# Reshaping a minibinder against a bacterial NYN domain protein

The target is a bacterial NYN domain-containing protein, with this sequence: MKTNVYIDGLNLYYRAVRGTQYKWLDIDALVKKMCPQNTICKIKYFTSIVSSRPNDPGQSTRQQIYLRALRTFPNIEIIEGHFLTSKVRMPLVTPSPKGPNTAEVWRTEEKGSDVNLAVHLLNDAHNKDYEVAIVVSNDSDLGEAIRIVTQDINLKVGVVFPAGAIDPRTGTRYKLRKSQTLLKYASFIRQIRPGVLSLSQLPNTLTDANGTFHRPPEWK

The starting design is a helical minibinder of 67 residues: NIFKRFRDQNGDPESYFLLLEIYLEGDEPGDKDRARELYRYIRRKYRNDPEQRDKLQEIERKYRKKQ

Predicted starting complex, target first:
């Protein structure tokens, strides 16, 4: 069946590869290995461009190198959202007895990438651009879009759950916690496991029209 | 019912086994009953399929040690 893939890039990073040796991920190879019965046509990779922080000044550069690698695939399209940072006043969990009950804090929110995914998934379904969609995410906010495709448009949506990233608070791998909303509407389900990640890595050296470039050395 | 929908889509065994693991790891009310129902279905459906039977036994061993 003709299949398009919709990848929640940040969800994939934080739930499957952060803290692992598998960040140089060949998403084309990954989805083909996980769904071998599907004819993979278009892959849409939804992400937001990050700003490097003082404790990781190379973060933005490494992301741009990875996106450059993805652009070497003729069937991969990158769709970008943005981060927005705002000041908000929040209740303190444990206020001091004579201190304030609230504090002004910085809140960083990713804007656009989950909306962009849902919009493209629906628009492509209406245009009959696929018979099956594969959604790589555990974000329950995608549930309504998946419901509309599966129940109202009558196309199939498989959900591939990212898993295997290291929880920085515990030092252990994240457990199998799946969005109940995505489970409710999915036509079929798959889970990313470390073995398929290890088999789905890009070459250390790539070439495009602008020259030769390499896997970030920090990602070894 | 998630299990009924997957069954009605003509038997994707990989989805059944993953759903079984989700229920076995889950803490939601009714997860144990859903796991039991799904386990019985998988066992019956694939009783003559050595590959799927071996996968079910592997899941049994994995989650027996956690109980």
């Amino acid at each position: 069946m003709k299949t398009n893939v919709y990848i929640d890039g940040l969800n994939l990073y934080y739930r499957a590869v952060r803290g692992t040796q598998y960040k140089w991920l060949d998403i084309d190879a990954l989805v083909k290995k996980m769904c071998p019965q599907n004819t993979i046509c278009k892959i849409k990779y939804f992400t937001s461009i990050v700003s490097s922080r003082p404790n990781d000044p190379g973060q933005s550069t490494r992301q741009q190198i990875y996106l450059r690698a993805l652009r070497t695939f003729p069937n991969i399209e990158i769709i970008e959202g943005h981060f927005l940072t705002s000041k908000v006043r929040m209740p303190l969990v444990t206020p001091s007895p004579k201190g304030p009950n609230t504090a002004e804090v910085w809140r960083t929110e990713e804007k656009g990438s989950d909306v962009n995914l849902a919009v493209h998934l629906l628009n492509d379904a209406h245009n009959k651009d696929y018979e099956v969609a594969i959604v790589v995410s555990n974000d329950s906010d995608l549930g309504e879009a998946i419901r509309i495709v599966t129940q109202d448009i009558n196309l199939k949506v498989g959900v591939v759950f990212p898993a295997g990233a290291i929880d920085p608070r515990t030092g252990t791998r994240y457990k199998l916690r799946k969005s109940q909303t995505l489970l409710k509407y999915a036509s079929f389900i798959r889970q990313i496991r470390p073995g398929v990640l290890s088999l789905s890595q890009l070459p250390n050296t790539l070439t495009d029209a602008n020259g030769t470039f390499h896997r970030p050395p920090e990602w070894k | 019912n998630i299990f009924k929908r997957f069954r009605d889509q003509n038997g994707d065994p990989e989805s059944y086994f993953l759903l079984l693991e989700i229920y076995l790891e889950g803490d939601e009310p009714g997860d144990k009953d859903r796991a039991r129902e799904l386990y019985r279905y998988i066992r019956r459906k694939y009783r003559n399929d050595p590959e799927q039977r071996d996968k079910l036994q592997e899941i049994e061993r994995k989650y027996r040690k956690k109980q």

The binder lies against a target strand that includes I189, R190 and Q191, and against the end of a nearby helix at L183 to Y185. Its first helix presents I2, R5, F6 and Q9, and the following loop presents D12. Its second helix runs along the site from E14 to E25, while K62, in the fourth, comes near target R193.

All structures and binding outcomes here come from computation, not from experiment. Each design is compared with the parent, meaning the best design so far, and a change is carried forward only if it improves on that parent.

## Along the binder's second helix

The first design makes the change S15A. In the parent, this serine hydrogen bonds to the backbone of target I189 and to R190. Computed binding goes down sharply, and the model cannot place the binder with confidence. Alanine is essentially serine without its hydroxyl, so the loss of that hydrogen-bonding group is the likely cause.

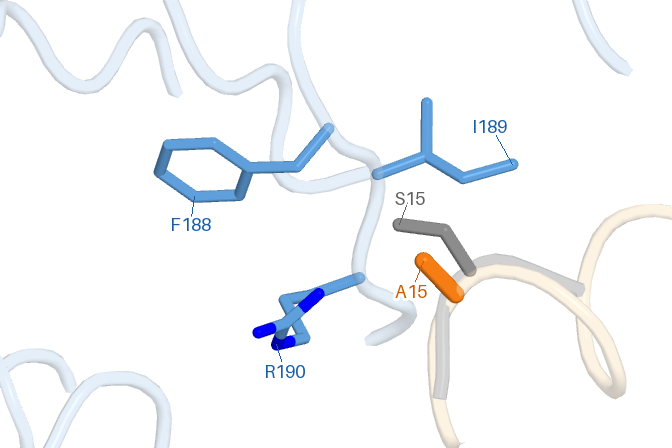
S15A laid onto the parent's pose near target F188, I189 and R190, with the old side chain in gray, the new one in orange and target residues in blue. Dashes in these pictures mark polar contacts in a single prediction; the text counts only contacts that most of the models share.

Next door, binder E14 rests against target R190 and forms a salt bridge with it. E14P is predicted to destabilize the complex severely. No reliable pose emerges, but proline has no charge to offer the arginine, and its rigid ring may also disturb the start of the helix.

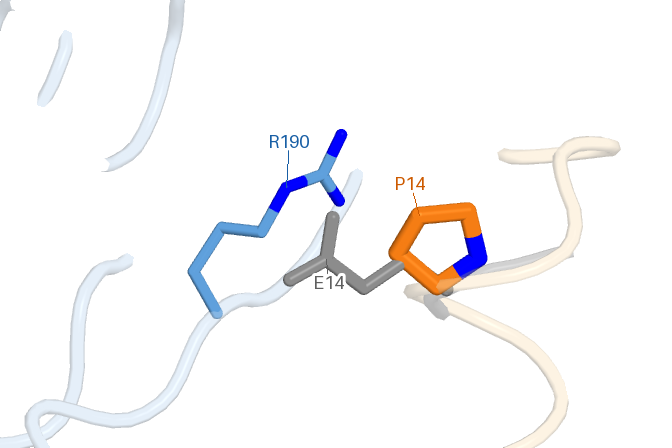
E14P superimposed on the parent's pose beside target R190.

L19E puts a charge at a binder position that only grazes target I189. The modelled interaction gets much weaker, leaving the binder's placement uncertain. So slight a contact does not explain the loss. The leucine may support the binder's own fold, or a carboxylate may be costly so close to a nonpolar surface.

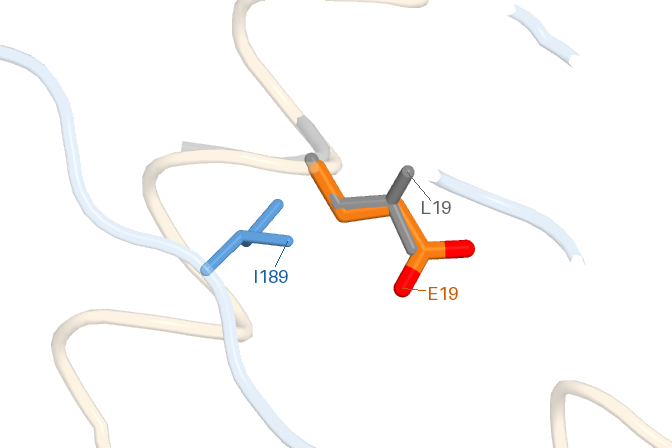
L19E laid onto the parent's pose near target I189.

Farther along, binder E25 packs against target L176 and hydrogen bonds to its backbone. With E25D, computed binding stays about level. The shorter aspartate merely brushes target K175 and L176, which suggests that the glutamate's hydrogen bond contributes little. The parent is retained.

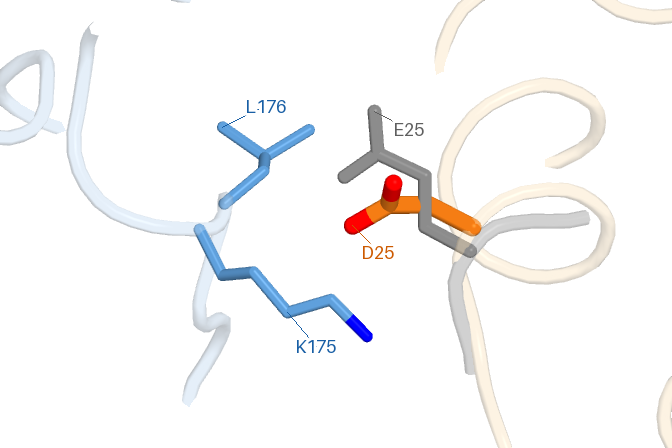
E25D with target K175 and L176.

E14K reverses the charge of the binder glutamate that pairs with target R190. This is expected to hurt badly, and no trustworthy pose results. Lysine suits a helix far better than proline does, yet both fare poorly, pointing to the lost salt bridge as a shared cause. Lysine probably repels the arginine as well.

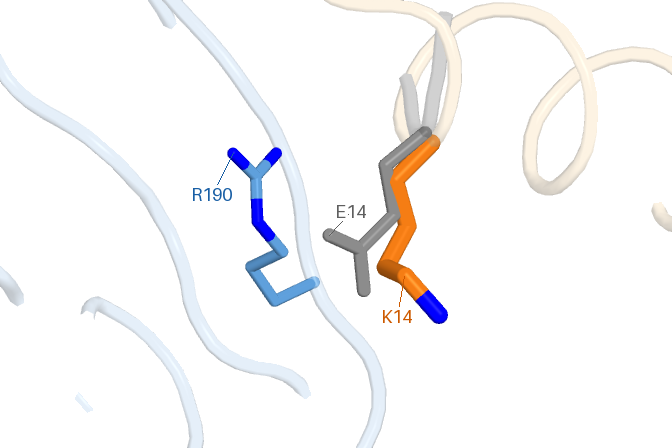
E14K superimposed on the parent's pose next to target R190.

## Around the target's strand

In helix 1, binder F6 lies against target S187 and I189. F6L keeps the position hydrophobic while removing the ring. The change is predicted to destabilize the complex, and the resulting pose is doubtful. A smaller, branched side chain may cover this patch less fully than a flat phenyl group.

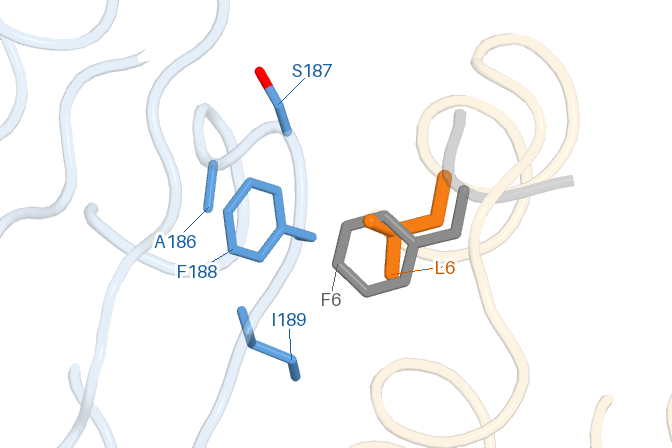
F6L with target A186, S187, F188 and I189.

L18T alters the helix 2 leucine that packs across target I189, R190 and Q191. Computed binding falls, with no dependable arrangement of the two chains. Threonine is shorter and branches right beside the backbone, so it may fail to reach the strand while also making the helix less stable.

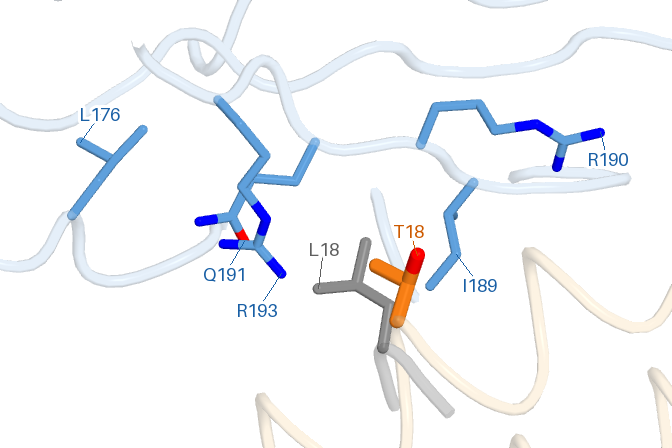
L18T among target L176, I189, R190, Q191 and R193.

Binder D12, in the loop before helix 2, also forms a salt bridge with target R190. D12E preserves the charge and adds one methylene group. The modelled interaction becomes far weaker, and the pose is unresolved. Charge alone is evidently not enough: aspartate's shorter reach may position the carboxylate properly, or help shape the turn into the helix.

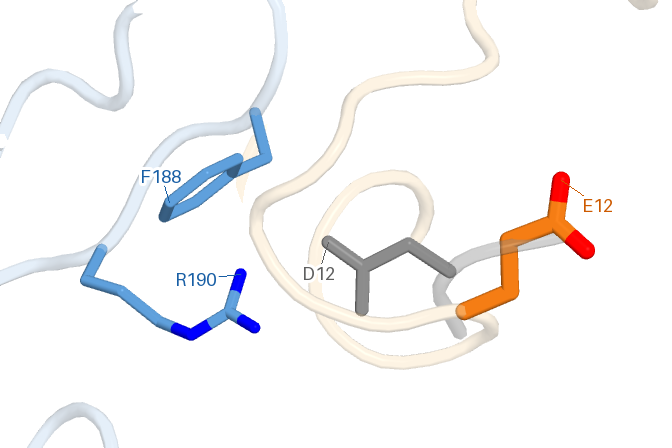
D12E laid onto the parent's pose near target F188 and R190.

## The target's helix end and the adjoining strand

Binder R5 hydrogen bonds to the backbone of target L183, K184 and A186, and packs against K184 and Y185. R5D substitutes a short, acidic side chain. The predicted result is a strongly destabilized complex without a well-defined pose. The end of a helix exposes carbonyl oxygens, which suit arginine's positive charge and hydrogen-bond donors. Aspartate offers neither.

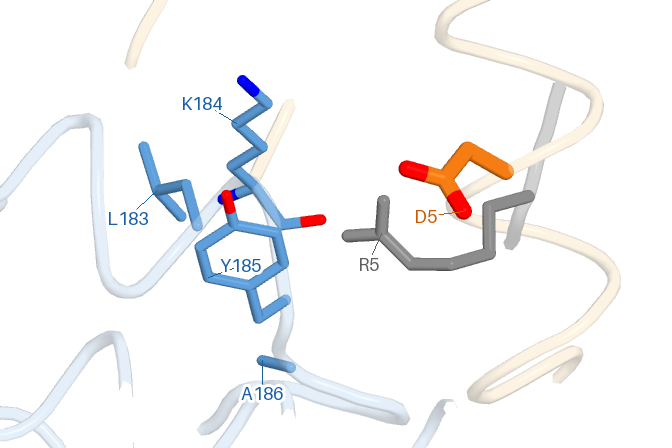
R5D superimposed on the parent's pose at target L183, K184, Y185 and A186.

R5E tries a longer acid in place of the same backbone-binding arginine. Again computed binding drops steeply, and the model settles on no clear placement. Extra reach probably cannot compensate when a carboxylate faces oxygens that themselves need donors.

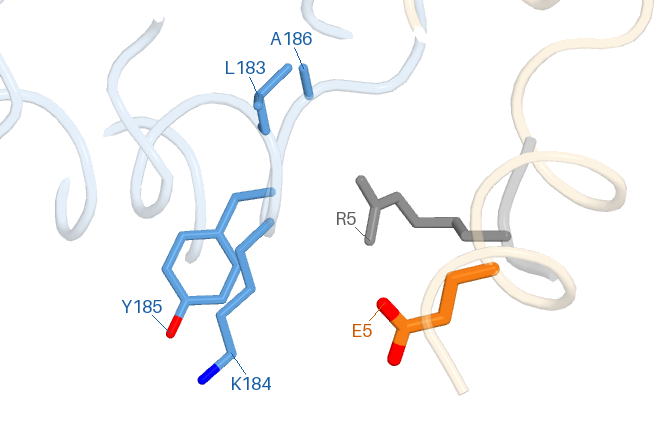
R5E laid onto the parent's pose beside target L183 through A186.

Back on helix 2, L18W installs a large aromatic group where leucine meets target I189 to Q191. It is expected to hurt a great deal. The pose is too uncertain to interpret, though the indole ring may simply be too bulky here. Together with threonine, this suggests a space that is selective about size and shape.

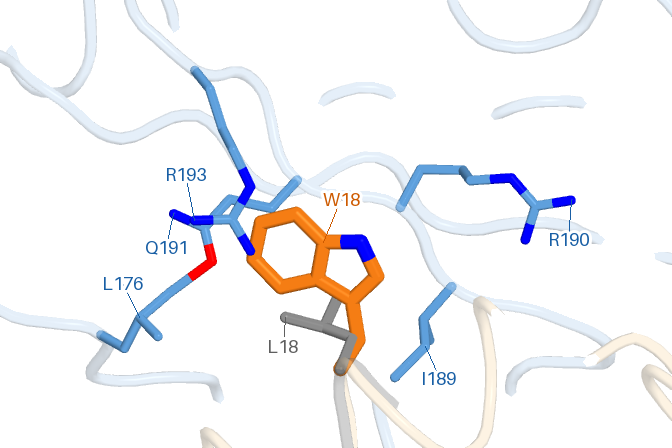
L18W superimposed on the parent's pose among target L176, I189, R190, Q191 and R193.

R5Y exchanges the binder arginine, with its hydrogen bonds to the target's helix end, for a ring bearing a hydroxyl. The modelled interaction weakens greatly, and no convincing pose is found. Tyrosine can donate a hydrogen bond, but its rigid, neutral side chain is unlikely to reproduce arginine's spread of donors.

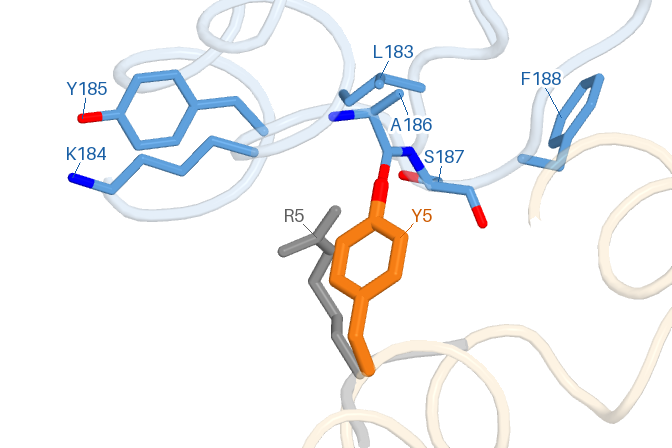
R5Y laid onto the parent's pose along target L183 through F188.

R5F offers a purely nonpolar ring where the arginine binds the backbone and leans on target K184 and Y185. Computed binding declines, though less than with tyrosine or the acids, and the placement is again unreliable. The contacts do not explain that difference. What all these substitutions share is the loss of the guanidinium group, which appears to be the important feature.

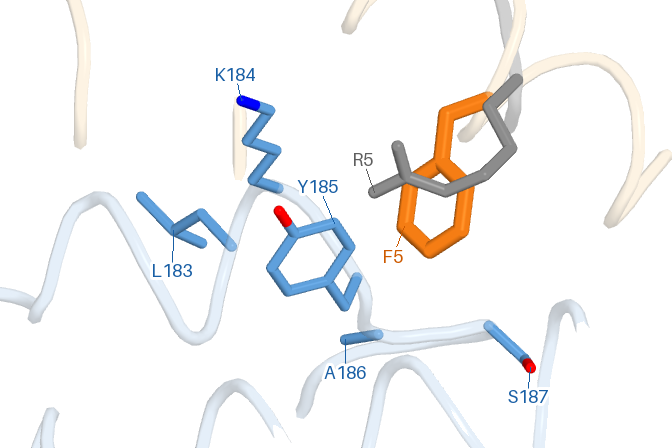
R5F with target L183 through S187.

## The middle and start of helix 2

Binder E21 forms a salt bridge with target R193. E21M supplies a neutral side chain of similar length, and is predicted to destabilize the complex considerably. The model gives no firm pose. Methionine is comfortable in a helix, so the missing negative charge is the more plausible reason.

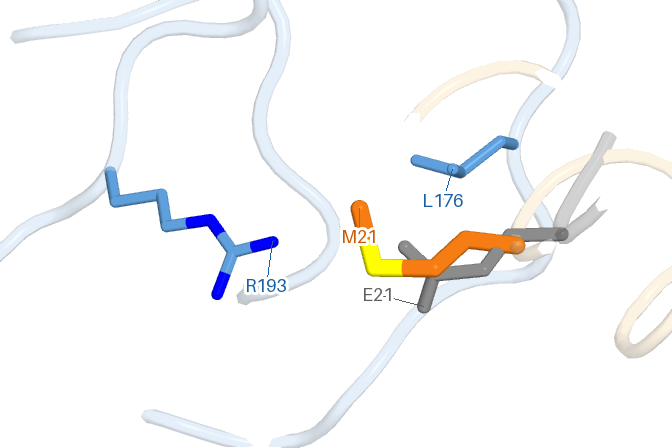
E21M with target L176 and R193.

L18Q introduces a polar amide in place of the leucine lying over target I189, R190 and Q191. Computed binding is essentially unchanged. The glutamine still packs against I189 and R190, and now hydrogen bonds with Q191 through both backbone and side-chain atoms.

The binder also shifts. Its L19 comes to rest on target L183 and its E25 pairs with R193, while its I2 leaves L183 and its E14 loses the salt bridge to R190. These gains and losses may roughly cancel. Position 18 therefore need not be hydrophobic: glutamine probably fits because it is nearer to leucine in size than tryptophan is, and reaches farther than threonine. With no clear gain, the parent keeps its leucine.

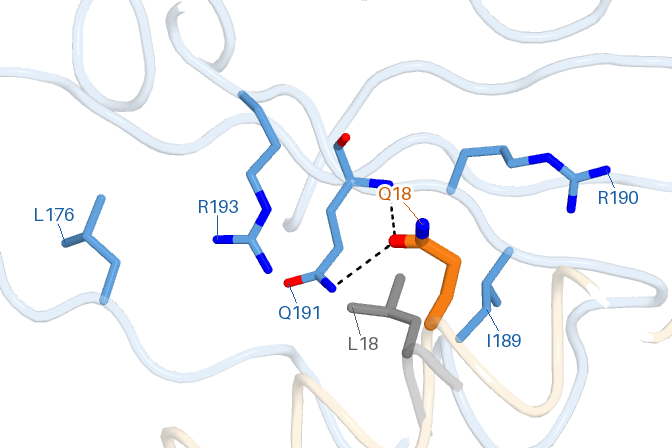
L18Q among target L176, I189, R190, Q191 and R193.

S15Y puts a much larger hydroxyl-bearing residue where the binder's serine hydrogen bonds to target I189 and R190. The change is expected to hurt, although less than alanine, and the pose remains in doubt. Tyrosine holds its hydroxyl far from the helix. Both substitutions thus fit the idea that the site favors a hydroxyl close to the binder's backbone.

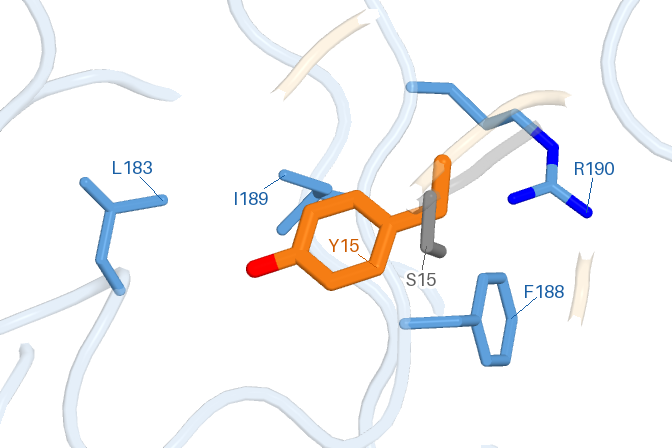
S15Y superimposed on the parent's pose near target L183, F188, I189 and R190.

## Helices 3 and 4

Binder L38, in helix 3, has no persistent contact with the target. L38V makes this side chain smaller and is predicted to stabilize the complex. Valine makes no lasting target contact either, so the contacts leave the gain unexplained. It may adjust how the binder's helices pack together. The change is carried forward, and this design becomes the parent.

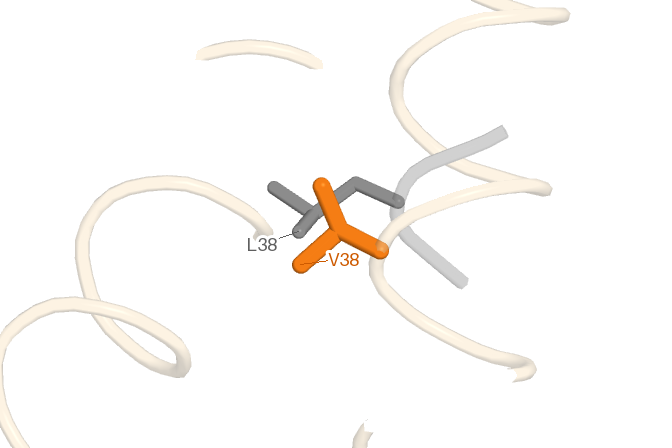
L38V, with no target residue close enough to be drawn.

In this new parent, binder K62 in helix 4 sits close to target R193, bringing positive charges together. With K62Y, the modelled interaction gets stronger. The tyrosine forms no consistent contact with the target, so the benefit probably comes from relieving repulsion. Whether another neutral residue would serve equally well is untested. This change is also kept.

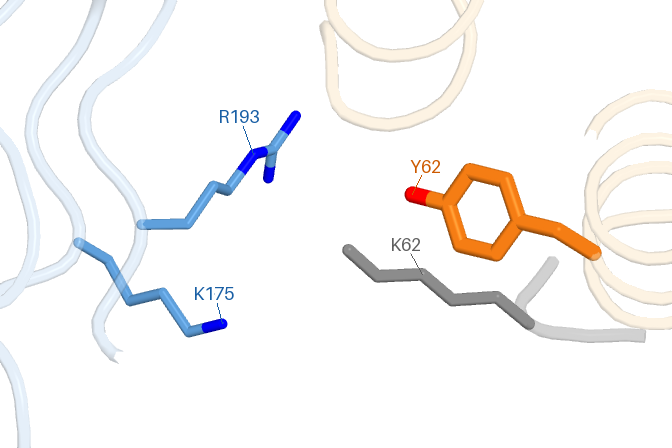
K62Y with target K175 and R193.

## What this target wants from a binder

The best design overall combines L38V and K62Y, and has this sequence: NIFKRFRDQNGDPESYFLLLEIYLEGDEPGDKDRAREVYRYIRRKYRNDPEQRDKLQEIERYYRKKQ

Its computed binding is far stronger than that of the starting design, and its interface is predicted with confidence. The central contacts persist, while binder Q9 and E25 no longer make steady ones. Binder loop residues D27 and E28 now form salt bridges with target R177, a gain that cannot be assigned to either change alone.

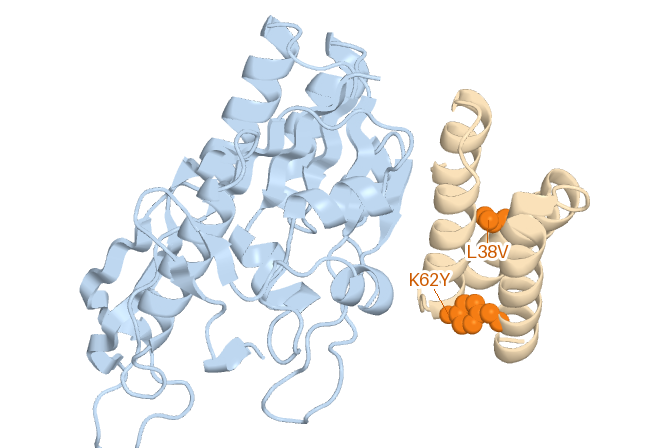
The whole final complex, with the target in pale blue, the binder in pale orange and the side chains that differ from the start as orange spheres.

The predictions favor a binder that meets the target's arginines with well-placed acids: D12 and E14 for R190, and E21 for R193. Length matters as well as charge at position 12. They also favor side chains that satisfy the target's exposed backbone, namely arginine at binder position 5 for the helix end and serine at 15 for the strand.

For packing, the modelled preference is phenylalanine at 6 against target I189, and a medium-sized side chain at 18, where leucine and glutamine do about equally well. Binder I2 and I22 cover target L183, although neither was varied. Position 25 tolerates a shorter acid, and valine at 38 is preferred without touching the target.

The predictions argue against acids or aromatic rings at binder position 5, an acid at 19, threonine or tryptophan at 18, and the loss of the hydroxyl's close placement at 15. They also favor keeping the acids at 14 and 21, and keeping lysine away from target R190 and R193.